Scientist: The target is L-2,4-diaminobutyric acid acetyltransferase from Pseudomonadota, with this sequence: MATNDIKLAREQTHDFVLRPPSAQDGAQVWRLIGACKPLDENSLYCNLLQCDHFSDTCVAAERTEDGALIGWISAYLVPDEPDTLFVWQVAVHRDAQGTGLGKKLLAELLERDACANVARLKTTITADNKASWGLFSSFARSRGGALSHEPHFRSDAHFDGKHETEHMVTIDFADTAQAETGDAWRASRETARPAAAATPDTTRT

The starting minibinder is: SLNDTLYEEYAKQADLFVDVSLKPLSREEKIEALKEIISAFEKILEKYESNPELKKKNKRKIRAIKKYIKHGKKKLAKLES

A model of the two together, with the target as the first chain:
Amino acid sequence: MATNDIKLAREQTHDFVLRPPSAQDGAQVWRLIGACKPLDENSLYCNLLQCDHFSDTCVAAERTEDGALIGWISAYLVPDEPDTLFVWQVAVHRDAQGTGLGKKLLAELLERDACANVARLKTTITADNKASWGLFSSFARSRGGALSHEPHFRSDAHFDGKHETEHMVTIDFADTAQAETGDAWRASRETARPAAAATPDTTRT
Amino acid sequence: SLNDTLYEEYAKQADLFVDVSLKPLSREEKIEALKEIISAFEKILEKYESNPELKKKNKRKIRAIKKYIKHGKKKLAKLES
């Protein structure tokens, strides 16, 4: 039956659901990040707060077979830049790498009600992180965004030589608040229903 | 189709634009690469804008291409100064 199992795995590899996290996910998120070198680790407490307080802008990928988390994205809306989403980490379990899951996590994130007025995505990437450059470049193209980058947290100035320079990557999406009436997205942000509901997350498909 | 061909060329140039600043290129190599990338984006833009149906269908890409050209020219000017 090994051949049969191999065929099934090839055809149905990584059946999963994308959903917001809850506090119950924190330990698994923490373990997933710890298994994904060279990602910088957070404390378990930090991951718990992300899952609990920032659930509207985080996404968990849960494998349906066993409930294991095989993907994670943490993000937040920049407090003084309400149309800017900062993506903190994208983690994909080794068994799910090469399946496009990172791009699916980003797509799910931007479809969240909390992200309805996002005109810009930012993240930081070290020069040698080819997987991340590929992911965000491909994502920018799929969304009609222009990707630019500059050194931001420098190895010598900020990390005392203990970490490579992080480039601030910016993806500018074609549809911005400036192309629409600025008051429209500000009013939407001030009365936004998605921050409380996380509505796409309650419907599994 | 022409639309698919233009998308593939757009995607190639977007990737080259990222790589120019990441690869260990000399100043002269960066200048030459940027000139080629800008020229390629300008040709792609002309093809989109000269065809009314493509222009209407690809408004987001056209805006992105214009931003790439602007950023590329800024980087080029800095390198040549």

Colleague: All the structures and binding outcomes we discuss are computed predictions, not measurements.

Scientist: The first trial pairs L22F with R60K. Binder Leu22, in helix 1, rests against target Ala127, Trp133 and His149. Binder Arg60, in helix 3, touches target Ala174 and forms a salt bridge with Asp175. Is the pair positive, negative or null for affinity?

Colleague: Strongly negative, by prediction, so the starting design stays. The variant has no reliable bound arrangement, which leaves no new contacts to show which substitution is responsible.

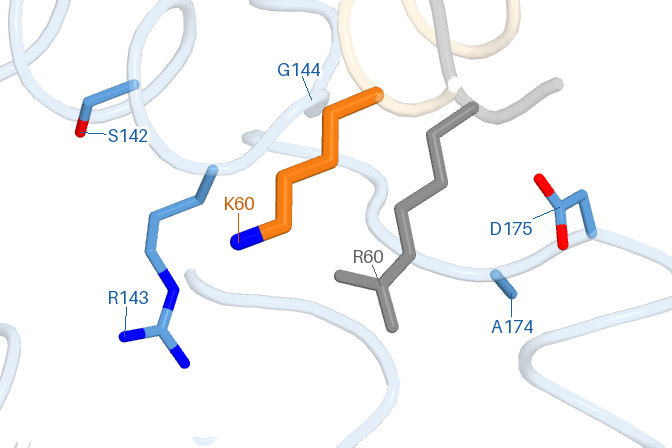
R60K near target Ala174 and Asp175, with the old side chain in gray, the new one in orange and target residues in blue. The close-ups each come from a single predicted structure, whose polar contacts are dashed; the text follows the consensus of the predictions, so the two can differ.

Scientist: Binder Ala11, in helix 1, touches target Arg141. Binder Tyr68, in helix 3, lies against target Ala146 and Leu147 and hydrogen bonds to the Leu147 backbone. Frankly, is A11F with Y68R bad news for binding?

Colleague: Yes, predicted binding suffers badly, and no dependable pose emerges. Arginine may be a poor replacement for a ring lying on a target strand, though the added bulk at position 11 could also matter.

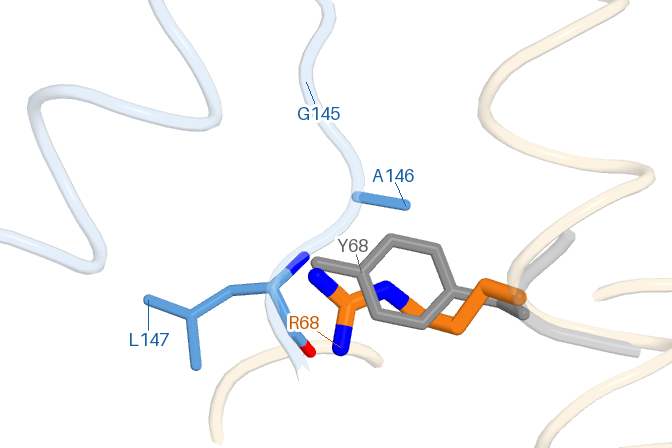
Y68R overlaid on the earlier pose, beside target Gly145, Ala146 and Leu147.

Scientist: In binder helix 1, Tyr10 leans on target Arg141, while Ala14 has no lasting target contact. Is the binder improved by Y10I with A14G?

Colleague: It appears not; modelled binding is far worse, and the binder's placement is uncertain. Isoleucine lacks a flat face to lay against arginine, and glycine tends to destabilize helices, so either could contribute.

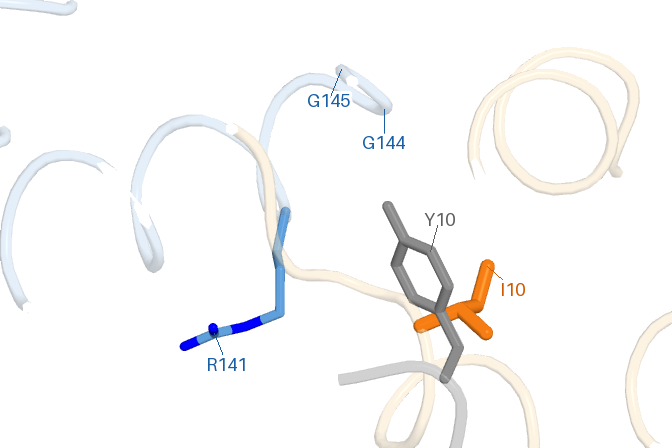
Y10I overlaid on the earlier pose, near target Arg141, Gly144 and Gly145.

Scientist: Binder Lys67, in helix 3, sits against target Asp172. Were the binder to carry K67L, how would it fare relative to the running best?

Colleague: Far worse, the prediction says, with no trustworthy pose. Leucine may fit poorly beside that acidic residue, or this version of the interface may depend on lysine's positive charge.

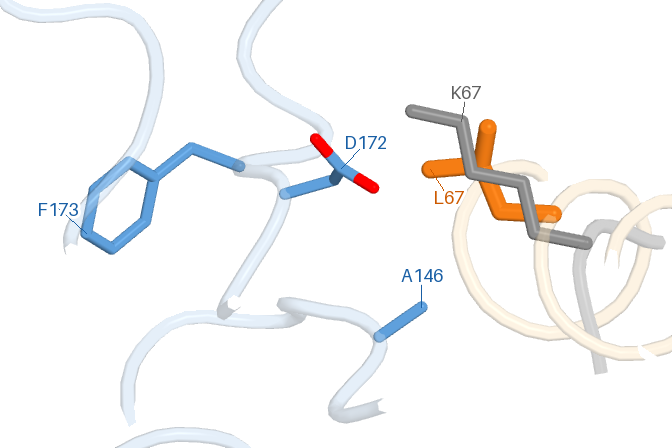
K67L beside target Ala146, Asp172 and Phe173.

Scientist: Binder Val18, in helix 1, presses on target Trp133, and binder Lys75, in helix 3, only grazes target His149 and Glu150. How do you rate V18S with K75Q for affinity?

Colleague: Most likely very negative, with no clear docking predicted. Serine removes a nonpolar partner for the tryptophan, and glutamine removes a positive charge near the glutamate. Both are plausible costs that this trial cannot separate.

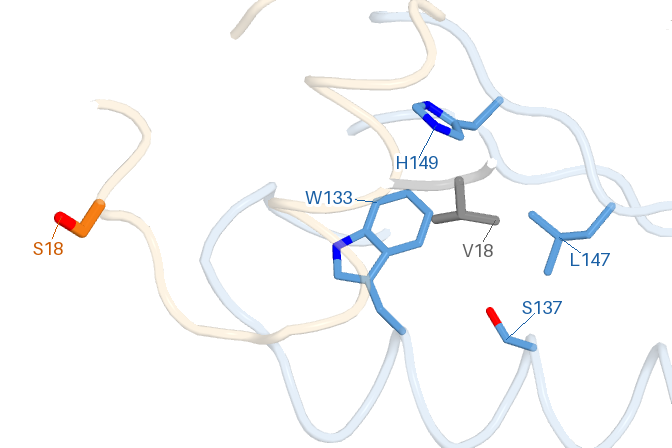
V18S overlaid on the earlier pose, near target Trp133, Leu147 and His149.

Scientist: Binder Ala14 makes no steady contact, and Phe17, also in helix 1, just brushes target Leu147. Does A14R with F17M spell trouble for binding?

Colleague: Yes, expected binding drops sharply, and the complex has no settled geometry. The sparse original contacts don't explain that, though a long arginine might crowd the interface.

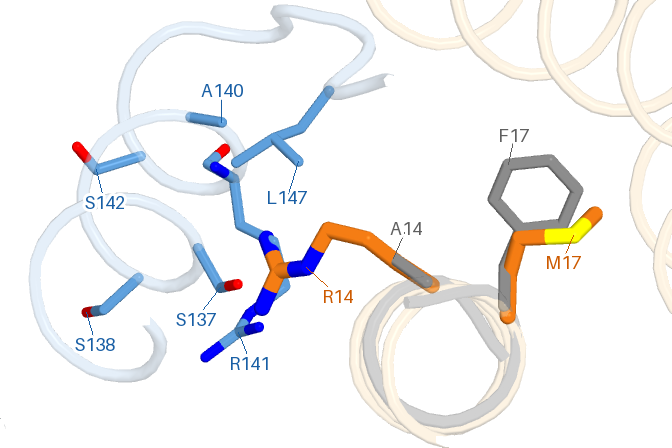
A14R and F17M overlaid on the earlier pose, near target Ser137, Arg141 and Leu147.

Scientist: Binder Ala11 touches target Arg141, and binder Arg63, in helix 3, meets Ala174 in a target loop. Does A11W with R63S improve the binder?

Colleague: Apparently not; computed binding is much worse, without a credible pose. Both trials with a large aromatic at position 11 fare badly, which suggests limited room, but each includes another substitution. Here, serine may be too short to reach the loop.

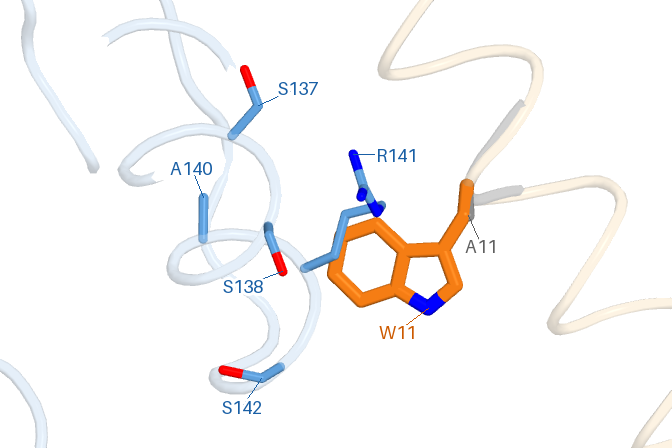
A11W overlaid on the earlier pose, near target Ser137, Ser138 and Arg141.

Scientist: In binder helix 1, Tyr7 skims target Arg141 and Ser142, and Val20 has no regular target partner. With Y7E and V20Y, how would the binder compare with the running best?

Colleague: It is predicted to bind better, and both substitutions carry forward. Neither new residue holds a steady target contact, but binder Ser21 gains a hydrogen bond to target His149. The benefit may be indirect, perhaps a shift in how the helix sits, and I can't assign it to either substitution.

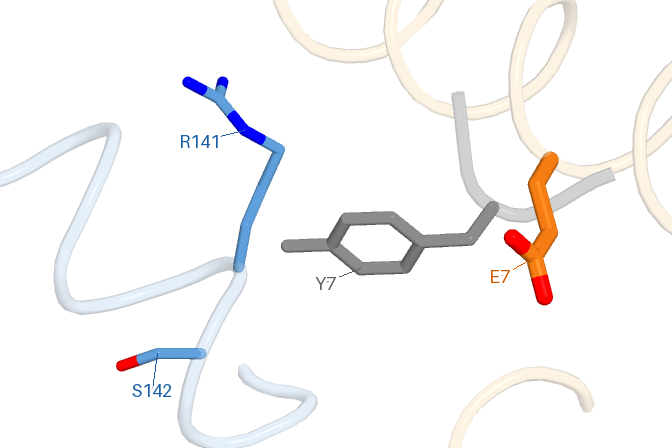
Y7E near target Arg141 and Ser142.

Scientist: Binder Arg60 now only grazes target Gly144 and Ala174. Rate R60K alone for affinity: positive, negative or null?

Colleague: Negative, in the prediction, so Arg60 stays. Lysine lightly touches target Gly144, Ala179 and Glu180. Since the charge is unchanged, arginine's reach or its broader hydrogen-bonding group may matter, although such faint contacts explain little.

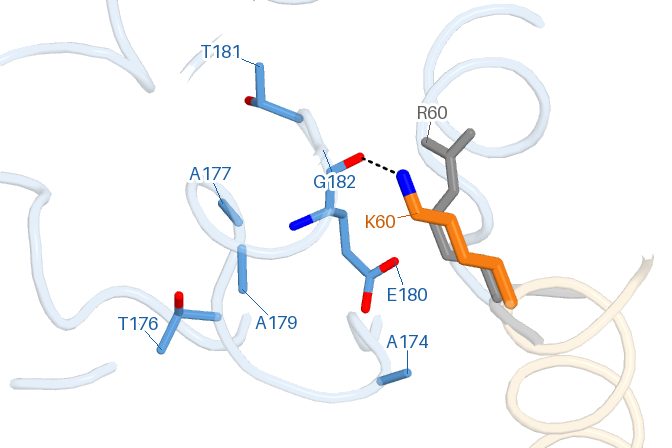
R60K near target Ala174, Ala179 and Glu180.

Scientist: Binder Leu22 now nestles against target Ala127, Trp133, His149 and His167. Binder Ala64, in helix 3, brushes target Gly144 and Ala146. Is L22F with A64Q bad news?

Colleague: Yes, modelled binding suffers greatly, and no reliable pose remains. Glutamine may be too large where helix 3 approaches the target backbone. L22F again comes with another substitution, so its own effect is unknown.

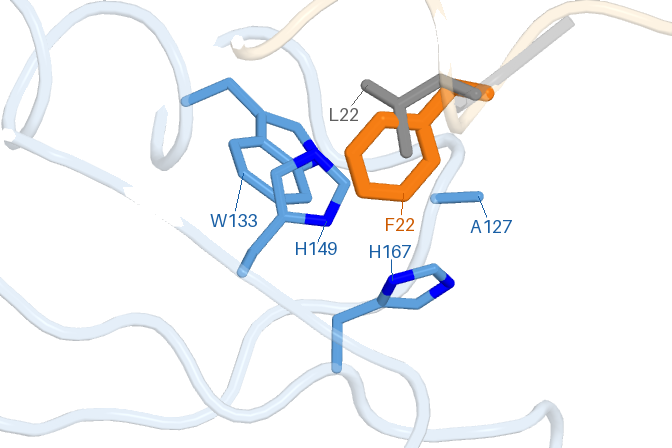
L22F overlaid on the earlier pose, among target Ala127, Trp133, His149 and His167.

Scientist: Binder His71, in helix 3, hydrogen bonds to target Asp172. Is the binder improved by H71W?

Colleague: It appears so; predicted binding rises, and Trp71 joins the running best. It trades that hydrogen bond for packing across target Ala146, Leu147, Ser148 and Asp172. Binder Ala64 also settles onto target Ala146, and binder Lys75 gains a hydrogen bond to target Ser148. The broad indole ring probably covers these strands better than histidine and helps seat the helix.

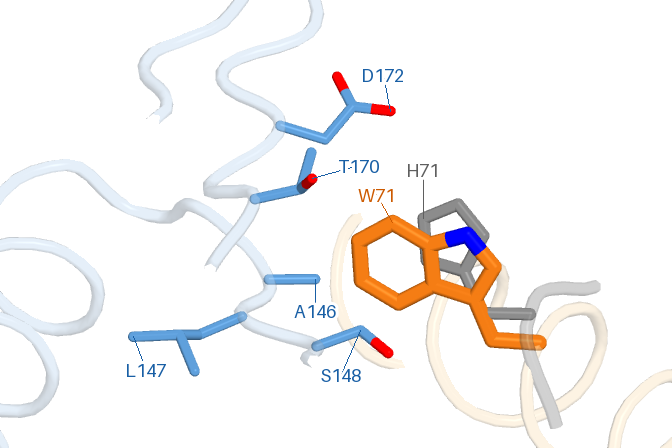
H71W beside target Ala146, Leu147, Ser148 and Asp172.

Scientist: Binder Val18 now contacts target Trp133 and His149, with its backbone hydrogen bonded to that histidine, while binder Ala64 rests on target Ala146. Were the binder to carry V18I and A64T, how would it fare?

Colleague: Likely far worse than the running best, with no convincing complex predicted. Each substitution adds only a little bulk, so at least one site may be a tight fit. Threonine also suits a helix less well than alanine.

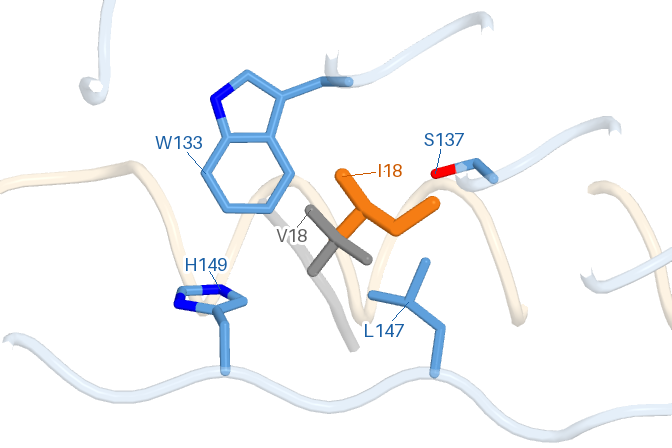
V18I overlaid on the earlier pose, near target Trp133 and His149.

Scientist: Binder Phe17 now lies on target Ser148. Binder Lys75 hydrogen bonds to target Ser148 and the His149 backbone, and forms a salt bridge with Glu150. What is your affinity rating for F17H with K75T?

Colleague: Strongly negative, as computed, and the binder has no definite placement. Threonine is probably too short to keep lysine's hydrogen bonds, and it cannot form the salt bridge. Histidine's smaller, more polar ring could cost packing too.

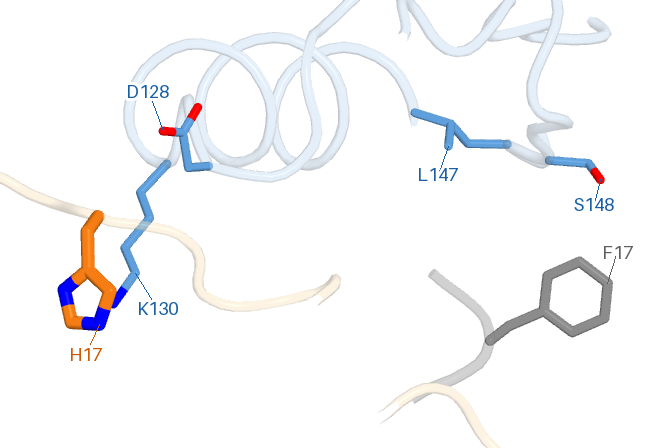
F17H overlaid on the earlier pose, near target Leu147 and Ser148.

Scientist: Binder Arg63 touches target Ala174 and Thr176 and hydrogen bonds to the Ala174 backbone. Binder Ala64 still sits on target Ala146. Honestly, is R63M with A64W bad for binding?

Colleague: Yes, expected binding falls steeply, leaving no pose to trust. Methionine cannot donate arginine's hydrogen bond, and tryptophan may push the helix away. Every larger residue tried at position 64 accompanies a large loss, though none is tested alone.

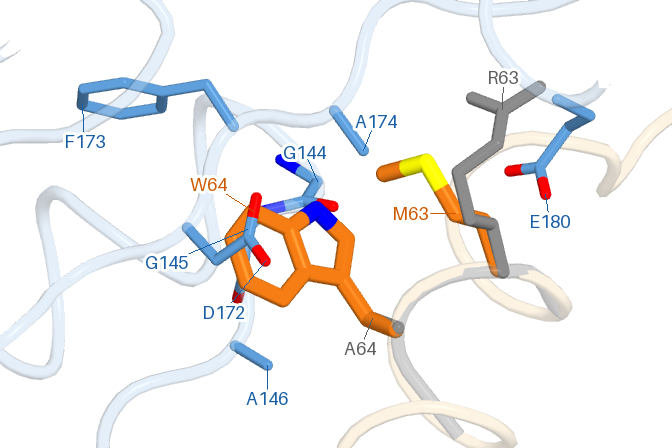
A64W and R63M overlaid on the earlier pose, near target Gly145, Ala146 and Ala174.

Scientist: Binder Leu22 contacts target Ala127, Trp133 and His149. Binder Lys67 lies against target Ala146 and Asp172, forming a salt bridge with the latter. Does L22F with K67V make a better binder?

Colleague: It appears so; modelled binding improves, and both carry forward. Phe22 keeps leucine's partners and adds target His167, while Val67 keeps only target Ala146. Phenylalanine plausibly suits that cluster of rings, and binder Trp71, now against target Asp172, may make the lysine dispensable. Neither substitution is isolated, and the earlier losses involving L22F and K67L suggest that context matters.

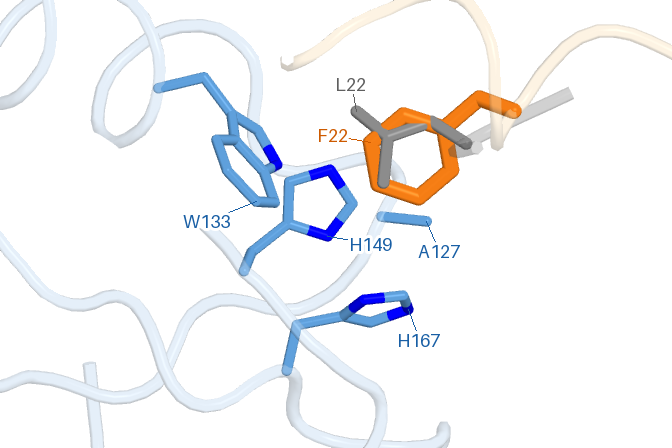
L22F among target Ala127, Trp133, His149 and His167.

Scientist: Binder Ala11 now scarcely reaches target Arg141. How would a binder carrying A11V do against the running best?

Colleague: About on par, by prediction, so Ala11 stays. Valine makes fuller contact with Arg141, so there seems to be room for a modest side chain, but filling it brings no evident gain.

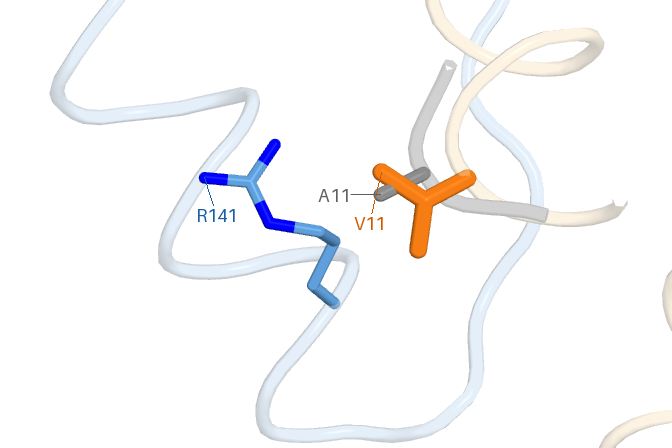
A11V beside target Arg141.

Scientist: Binder Glu9, in helix 1, and Glu42, in helix 2, have no persistent target contacts. Is E9D with E42Q positive, negative or null for affinity?

Colleague: Most likely null; predicted binding is about the same, and neither is kept. Asp9 and Gln42 also lack steady target contacts, which probably explains the tolerance.

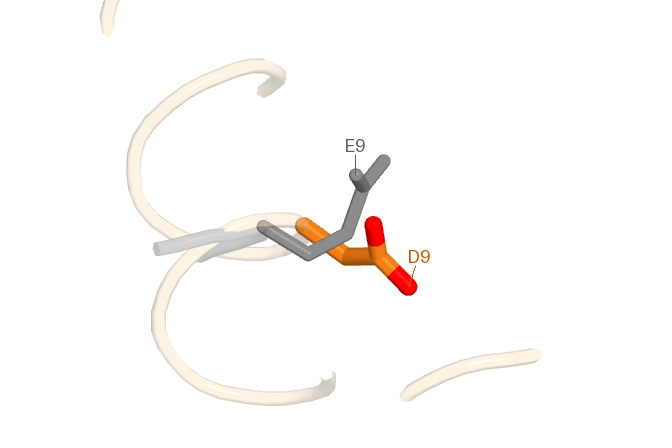
E9D, with no target residue close enough to be drawn.

Scientist: Which design is best overall?

Colleague: The one carrying Y7E, V20Y, L22F, K67V and H71W. It is predicted to bind far better than the start, with a confidently modelled interface. Its sequence is: SLNDTLEEEYAKQADLFVDYSFKPLSREEKIEALKEIISAFEKILEKYESNPELKKKNKRKIRAIKVYIKWGKKKLAKLES

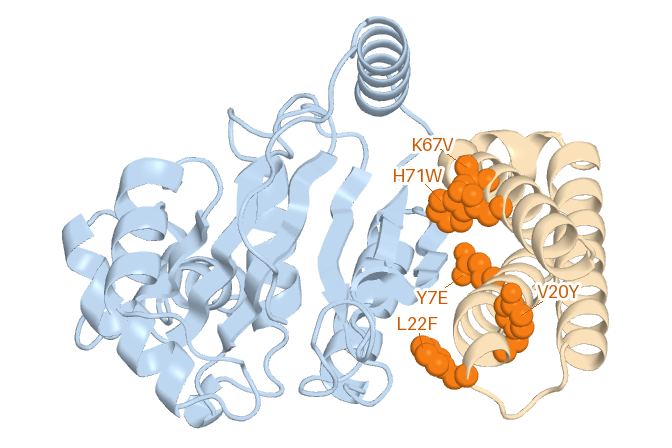
The whole final complex, with the target in pale blue, the binder in pale orange and side chains that differ from the start as orange spheres.

Scientist: So what does this target want from a binder?

Colleague: The predictions favor two helices covering the target strand from Ala146 to Glu150 and its surroundings. On binder helix 3, the clearest gain is a broad aromatic, Trp71. Compact Ala64 and Val67 sit on target Ala146, and binder Tyr68 adds a ring and a hydrogen bond to the target Leu147 backbone. Long, positive side chains flank them: Lys75 reaches target Ser148, His149 and Glu150, while Arg60 and Arg63 meet the target loop at Asp175 and Ala174.

On binder helix 1, they favor nonpolar Val18 and, in this background, Phe22 against target Trp133 and His149, with binder Phe17 over target Ser148. Polar support comes from binder Ser21, hydrogen bonded to target His149, and binder Asp15, paired with target Arg141.

They argue against lysine at binder position 60 and, at least in the starting design, leucine at 67. More tentatively, because the evidence comes from paired substitutions, they disfavor enlarging Ala64, putting large aromatics at 11, shortening Arg63 or Lys75, and replacing Tyr10, Ala14, Phe17, Val18 or Tyr68.